# Nanobody swaps against a YCII-related protein

A phenylalanine on a loop stands out in this site on a YCII-related protein from Alphaproteobacteria. On one side of it lies a helix bearing methionine and acidic residues. On the other runs a strand rich in glycine, where the lack of side chains can leave the backbone accessible. All structures and binding effects described here are computed, not measured.

Target sequence, possibly one domain of the protein: MHYALLIHEPEAESYPEGEASPSWHAILDAHGQYGMQMGEAGVFVGGAGLKSATTATTVRVTPSGRTVHDGPFAETREQLGGLYMIDVPDLDAAIDWAKRLPIARNGSIEIRPMLPPPPQG

Starting nanobody: QVKLEESGGGLVQAGGSLRLSCAASERIDETASVAWFRQAPGAEREFVAVINLFFGLIYYADSVKGRFTISRDNAKVTVYLQMNNLKREDTAVYFCAVAGPGGFSSKEEKYDYWGQGTQVTVSS

A model of the two together, with the target as the first chain:
């Protein structure tokens, strides 16, 4: 069963100097170790870290057309900072992996079942 | 068929630096992981470092962490291993290897393509 682990963090609070913050370097190193643990267990499908939400660009589709705005899709307390895609037996296993996921204080991990992969031909 | 070619090995004094390169003969799948392994005389091949080319995840063996840096070029066809503060125990043949998606691992059996190796010799 494939799950997405969506990482939400309060960016400004967690990384006050952005990618220059010591906390950024520490969390990035922890993610390398976490990714290795998933790879060794055979559950790693993929994952990515995202740049700050301040670098986002949003295209909105409205009845009158498409518009482009600087910034993320919404202003929120937590920002999407990255994701993992994992292959585990069930939700309980996905929760166990999410509990070990490196994340900033006051962050959250949203676990979402993925659509099944295409049929193999 | 992807072929891998390591370069940059040689003789260096302890405390010195070398930069190894792993060049692919063809484009490597952007979801691939590229690792460095090494084999000292009379020893088993051991893991050194790995980078996932698309996701940017990096992991180092404890013995090299803080001294070695794995990186890639913007074209994603060459992976580097910068080796600083070299020690005699770093003397080995260094191999690069490529694994497909989901192959981010320290286990050599996960790697499908291997280079021929480049000798690194650290003298006292």
């Amino acid at each position: 069963m494939h799950y997405a682990l969506l990482i939400h963090e309060p960016e400004a609070e967690s990384y006050p100097e952005g990618e220059a913050s010591p906390s950024w370097h520490a969390i990035l190193d922890a993610h390398g170790q976490y990714g290795m643990q998933m790879g060794e267990a055979g559950v790693f499908v993929g994952g990515a870290g995202l740049k700050s939400a301040t670098t986002a660009t949003t295209v909105r589709v409205t009845p009158s057309g498409r518009t482009v705005h600087d910034g993320p899709f919404a202003e929120t307390r937590e920002q999407l900072g990255g994701l993992y895609m994992i292959d585990v037996p069930d939700l309980d296993a996905a929760i166990d992996w999410a509990k070990r996921l490196p994340i900033a204080r006051n962050g959250s991990i949203e676990i979402r079942p993925m659509l099944p992969p295409p049929p193999q031909g | 068929q992807v072929k891998l070619e390591e370069s940059g090995g040689g003789l260096v004094q302890a405390g010195g630096s070398l930069r190894l390169s792993c060049a692919a003969s063809e484009r490597i799948d952007e979801t691939a992981s590229v690792a460095w392994f090494r084999q000292a005389p009379g020893a088993e091949r051991e893991f050194v470092a790995v980078i996932n080319l698309f996701f940017g995840l990096i992991y180092y063996a404890d013995s090299v962490k803080g001294r070695f840096t794995i990186s890639r070029d913007n074209a994603k066809v060459t992976v580097y291993l910068q080796m600083n503060n070299l020690k005699r125990e770093d003397t080995a043949v260094y191999f690069c290897a490529v694994a497909g998606p989901g192959g981010f691992s320290s286990k050599e059996e996960k790697y499908d393509y291997w280079g021929q190796g480049t000798q690194v010799t650290v003298s006292s």

Numbering is sequential along each chain, with no antibody scheme applied. Each mutant carries one swap and is compared with the best design so far, initially the starting nanobody.

## Glu108Pro

This CDR3 swap is predicted to be neutral. The binder's Glu108 has no consistent contact with the target, which may be why trading its charge for a rigid ring matters little. The mutant's pose is uncertain, and the swap is not kept.

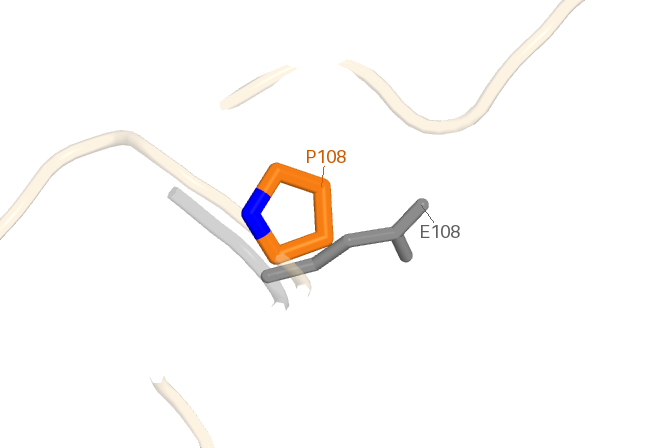
Glu108Pro, with the old side chain gray and the new one orange; target residues, blue in these close-ups, are too distant to appear. These views use one predicted model apiece and draw its polar contacts as dashes; the text counts only contacts that most of the models share.

## Ser105Leu

Leucine at CDR3 position 105 is predicted to be neutral. Serine only grazes the target's Met36 and Glu40, whereas leucine rests against Gly39 on the same helix. The added nonpolar contact brings no evident gain, so serine stays.

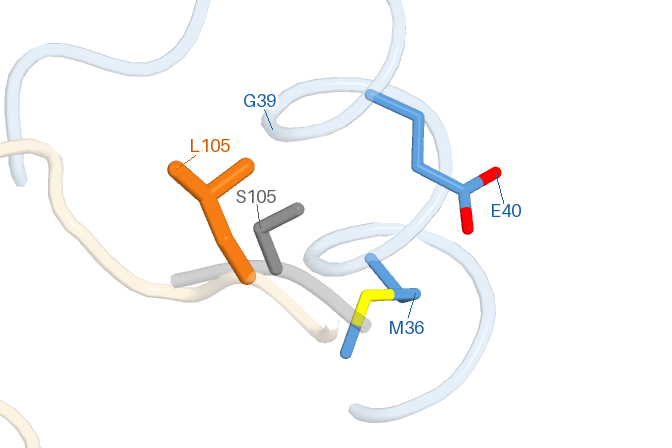
Ser105Leu with target Met36, Gly39 and Glu40.

## Gly102Leu

The prediction for this CDR3 swap is deleterious. Gly102 brushes the target's Phe44 and Val45, and the leucine mutant cannot be placed reliably. The loop may need glycine's small size or backbone freedom here, and glycine is retained.

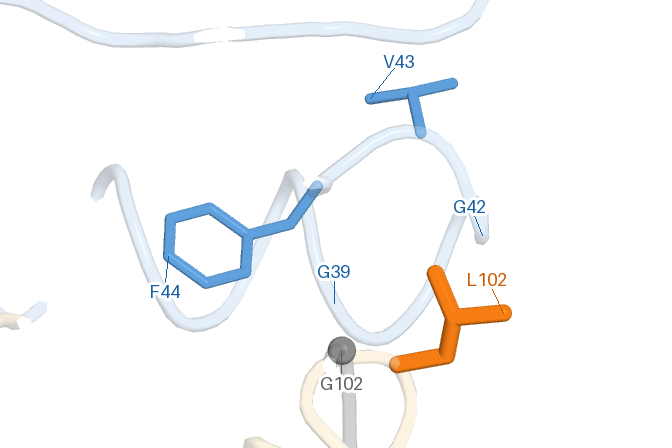
Gly102Leu with target Gly39, Gly42, Val43 and Phe44.

## Ile58Leu

Exchanging these isomers in CDR2 is predicted to be neutral. Ile58 makes only glancing contact with the target's Gly32, so its branching probably matters little. The mutant's contacts are unresolved, and isoleucine remains.

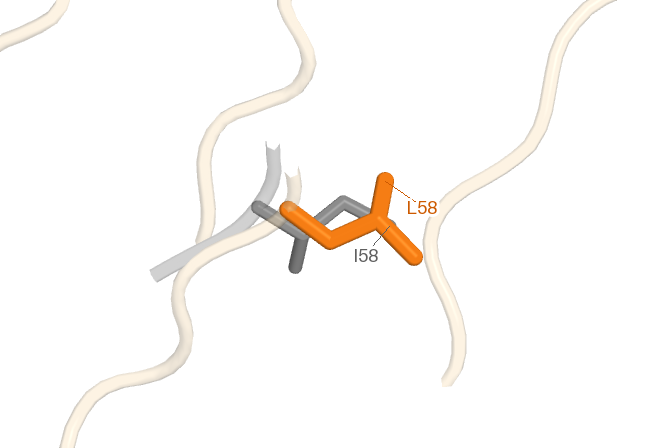
Ile58Leu, with no target residue near enough to draw.

## Phe104Leu

A neutral effect is predicted for this CDR3 swap. Phe104 lies against the target's Gly35, Met36 and Phe44, spanning helix and loop. Leucine might cover that greasy patch adequately without an aromatic ring, although its pose is too uncertain to confirm this. Phenylalanine stays.

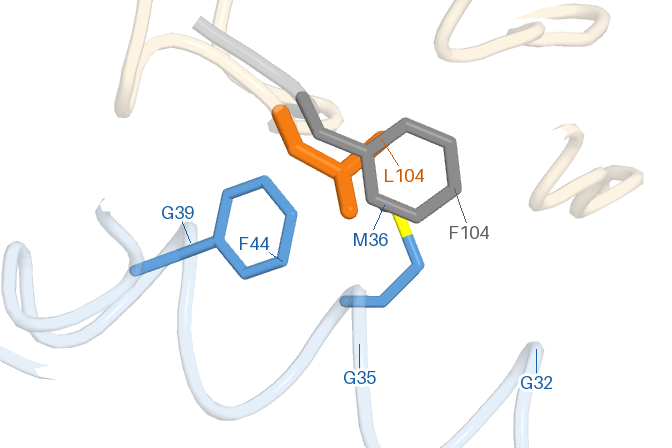
Phe104Leu with target Gly35, Met36 and Phe44 among the residues drawn.

## Phe55Arg

Arginine at CDR2 position 55 is predicted to be deleterious. Phe55 covers the target strand at Gly46, Gly47 and Ala48, and the mutant has no dependable pose. That stretch offers no acidic partner, so burying a charge against it is plausibly costly. The swap is dropped.

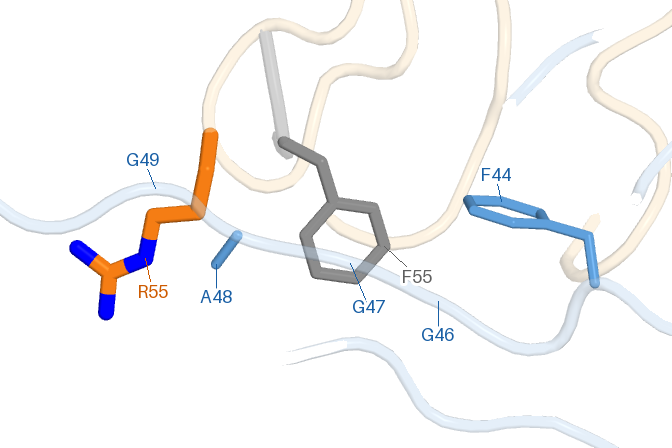
Phe55Arg with target Phe44 and Gly46 through Gly49.

## Leu57Phe

This CDR2 swap is also predicted to be deleterious. Leu57 nestles against the target's Phe44, while the mutant's placement is unclear. Both side chains are hydrophobic, which points to size or shape as the likely problem. Leucine is retained.

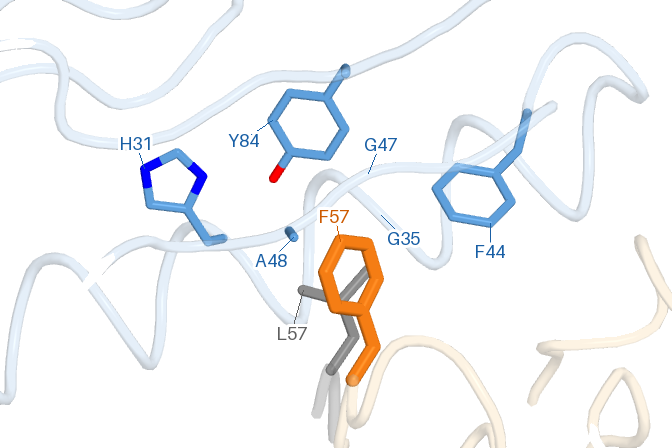
Leu57Phe with nearby target residues, including His31, Phe44 and Tyr84.

## Asp29Ser

In CDR1, replacing the binder's Asp29 with serine is predicted to be neutral. The aspartate has no lasting contact with the target, so its charge seems dispensable. The mutant yields no trustworthy pose and is set aside.

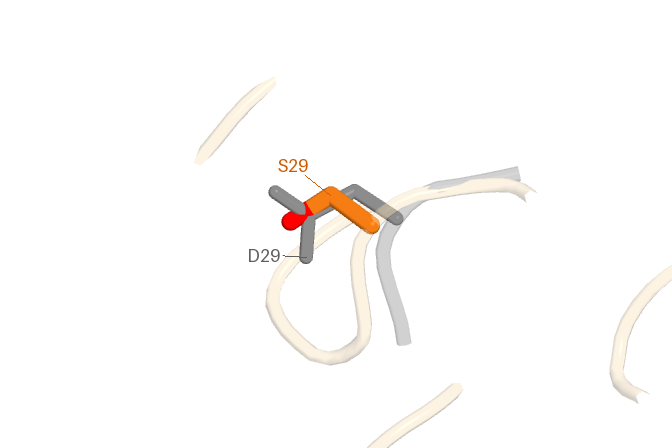
Binder Asp29Ser, with no target residue in drawing range.

## Leu57Arg

For arginine at CDR2 position 57, the predicted effect is deleterious. A long, charged side chain replaces the compact one that meets the target's Phe44. Its position is unresolved, but it probably suits this nonpolar spot poorly, and the swap is discarded.

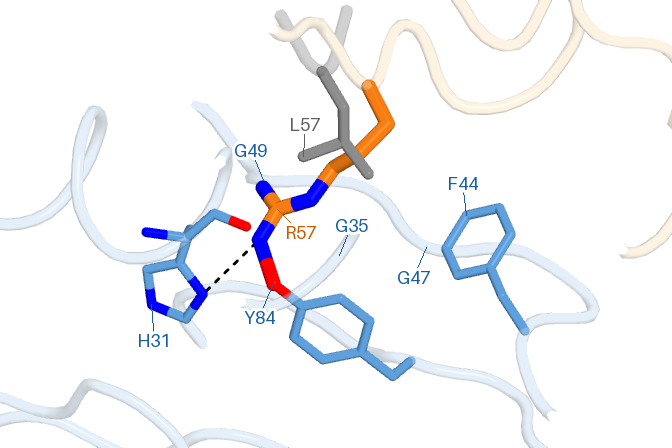
Leu57Arg with surrounding target residues, including His31, Phe44 and Tyr84.

## Leu57Tyr

Tyrosine at the same position is predicted to be deleterious, again without a reliable pose. Phenylalanine, arginine and tyrosine differ in polarity but are all larger than leucine, suggesting limited room beside the target's Phe44. The starting nanobody remains the best design so far.

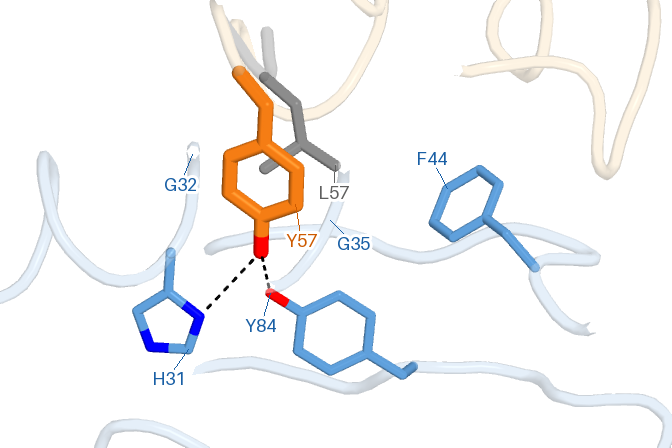
Leu57Tyr with target His31, Gly32, Gly35, Phe44 and Tyr84.

## Gly103Ile

This CDR3 swap is predicted to be beneficial. Neither glycine nor isoleucine touches the target consistently, so the contacts do not explain the gain. A β-branched residue could restrict the loop's motion, but that is conjecture. The mutant becomes the best design so far.

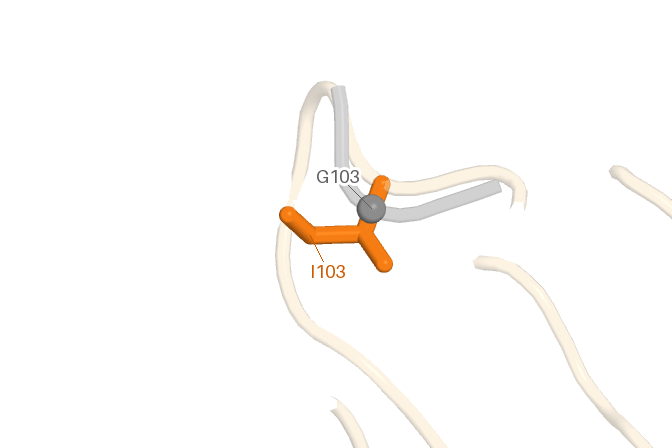
Gly103Ile, with no target residue close enough to show.

## Ser106Met

Added to the Ile103 design, methionine at CDR3 position 106 is predicted to be neutral. Serine contacts the target's Met36 and hydrogen bonds to Glu40, while methionine keeps only the Met36 contact. Either the bond is worth little or nonpolar packing compensates for it. Serine stays.

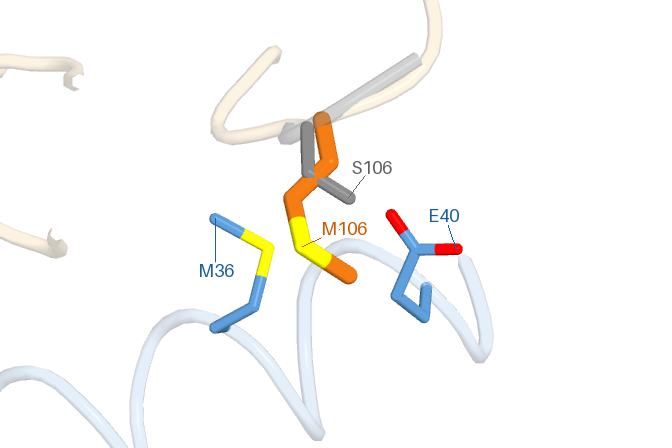
Ser106Met with target Met36 and Glu40.

## Phe104Pro

Proline at CDR3 position 104 is predicted to be strongly deleterious. Phenylalanine reaches the target's Gly35, Met36 and Phe44, whereas the mutant has no convincing pose. Unlike the tolerated leucine, proline has little reach and constrains the backbone, and either could disrupt this contact. The swap is rejected.

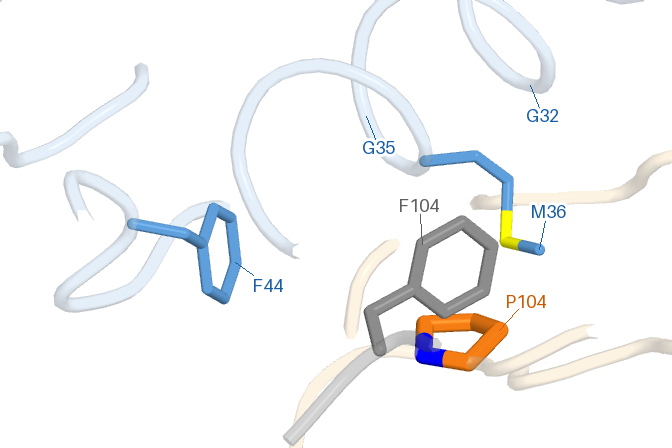
Phe104Pro with target Gly32, Gly35, Met36 and Phe44.

## Phe55Met

Methionine at CDR2 position 55 is predicted to be beneficial. In the Ile103 design, Phe55 sits against the target's Phe44, Gly46, Gly47 and Ala48. Methionine holds on to Phe44 and Gly47 and also reaches Tyr84. Its flexible chain, uncharged unlike arginine's, may adapt better to the surface in this background. The best design so far now carries Ile103 and Met55.

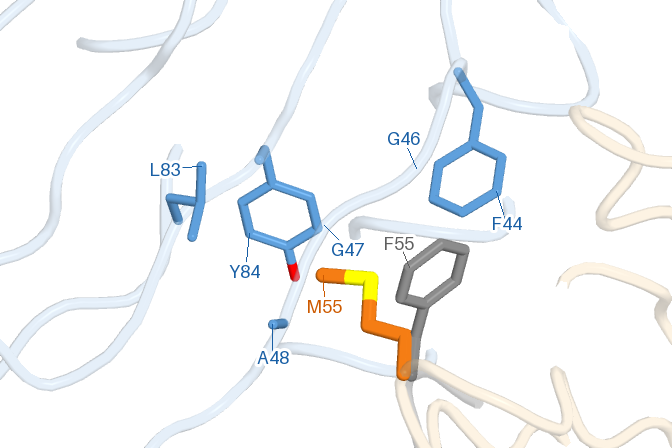
Phe55Met with target Phe44, Gly46 through Ala48, Leu83 and Tyr84.

## Phe54Ser

A beneficial effect is predicted for this neighboring CDR2 swap. Phe54 merely skims the target's Gly47 and Ala48, but serine hydrogen bonds to the Gly47 backbone. The binder's Leu57 also gains contact with the target's Tyr84. A small polar residue seems to use the accessible strand better than a loosely placed ring, and may let the loop settle closer. Ser54 joins the best design so far.

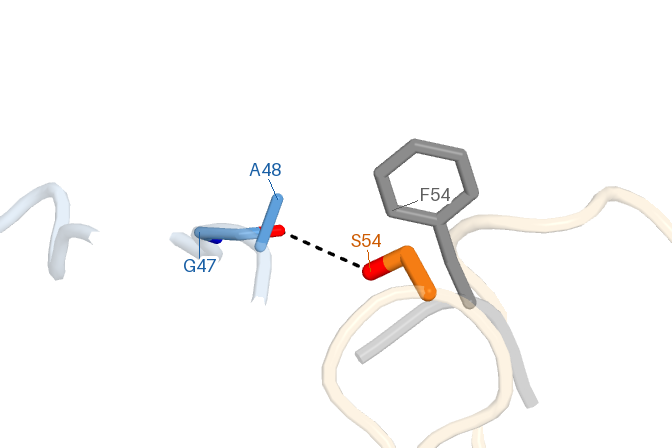
Phe54Ser with target Gly47 and Ala48.

## Met55Phe

With Ser54 present, restoring phenylalanine at position 55 is predicted to be neutral. Both side chains contact the target's Phe44, Gly47, Ala48 and Tyr84, with the ring trading Gly46 for Gly49. The mutant loses the hydrogen bond from binder Ser54 and the contact between binder Leu57 and target Tyr84. The ring's own packing may offset those losses, and methionine's earlier advantage appears to depend on its neighbors. Met55 stays.

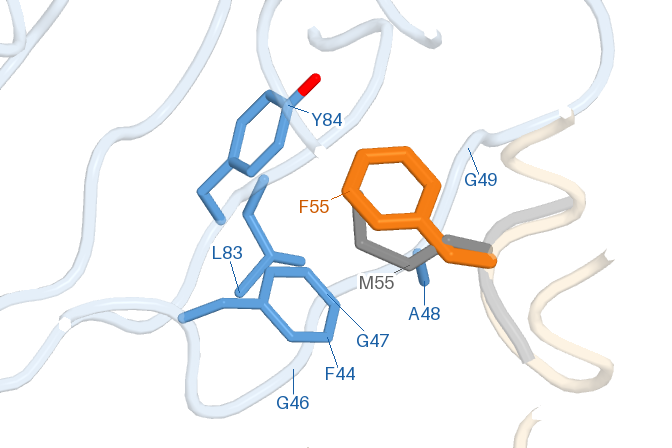
Met55Phe with target Phe44, Gly46 through Gly49, Leu83 and Tyr84.

## Phe54Ser, Phe55Met and Gly103Ile together

The best design overall combines these three swaps. It is predicted to be a large improvement on the starting nanobody, though confidence in its modelled interface is only moderate.

Final nanobody: QVKLEESGGGLVQAGGSLRLSCAASERIDETASVAWFRQAPGAEREFVAVINLSMGLIYYADSVKGRFTISRDNAKVTVYLQMNNLKREDTAVYFCAVAGPGIFSSKEEKYDYWGQGTQVTVSS

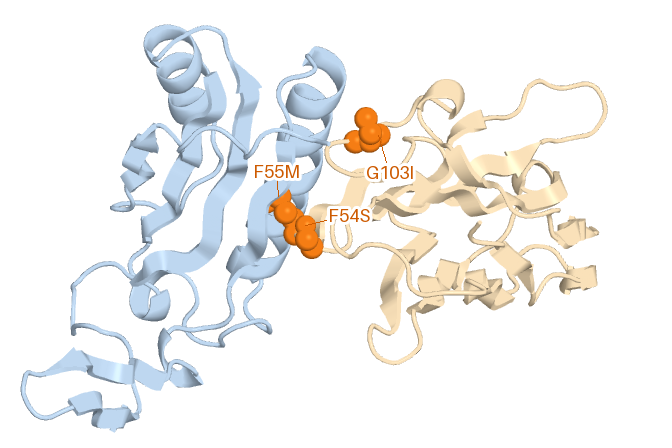
The final complex, with the target pale blue, the binder pale orange and the side chains that differ from the start as orange spheres.

## What this target wants from a binder

The predictions favor nonpolar side chains gathered around the target's Phe44. Binder position 55 suits methionine or phenylalanine, covering the glycine-rich strand and reaching Tyr84. Position 57 prefers leucine, which finally meets the target's His31, Phe44 and Tyr84. Position 104 accepts phenylalanine or leucine, with phenylalanine modelled against Gly35, Met36 and Phe44.

Alongside this core, the predictions favor a small hydrogen-bonding residue at binder position 54, facing the target's Gly47 backbone, and isoleucine over glycine at 103, for reasons that remain unclear. The binder's Tyr59 rests on target Gln33 and Met36, and its framework Lys65 forms a salt bridge with target Asp29, but neither is tested by a swap. Binder position 106 touches Met36 as either serine or methionine.

The swaps to avoid, on these predictions, are arginine at binder position 55, aromatic residues or arginine at 57, leucine in place of Gly102 and, above all, proline at 104.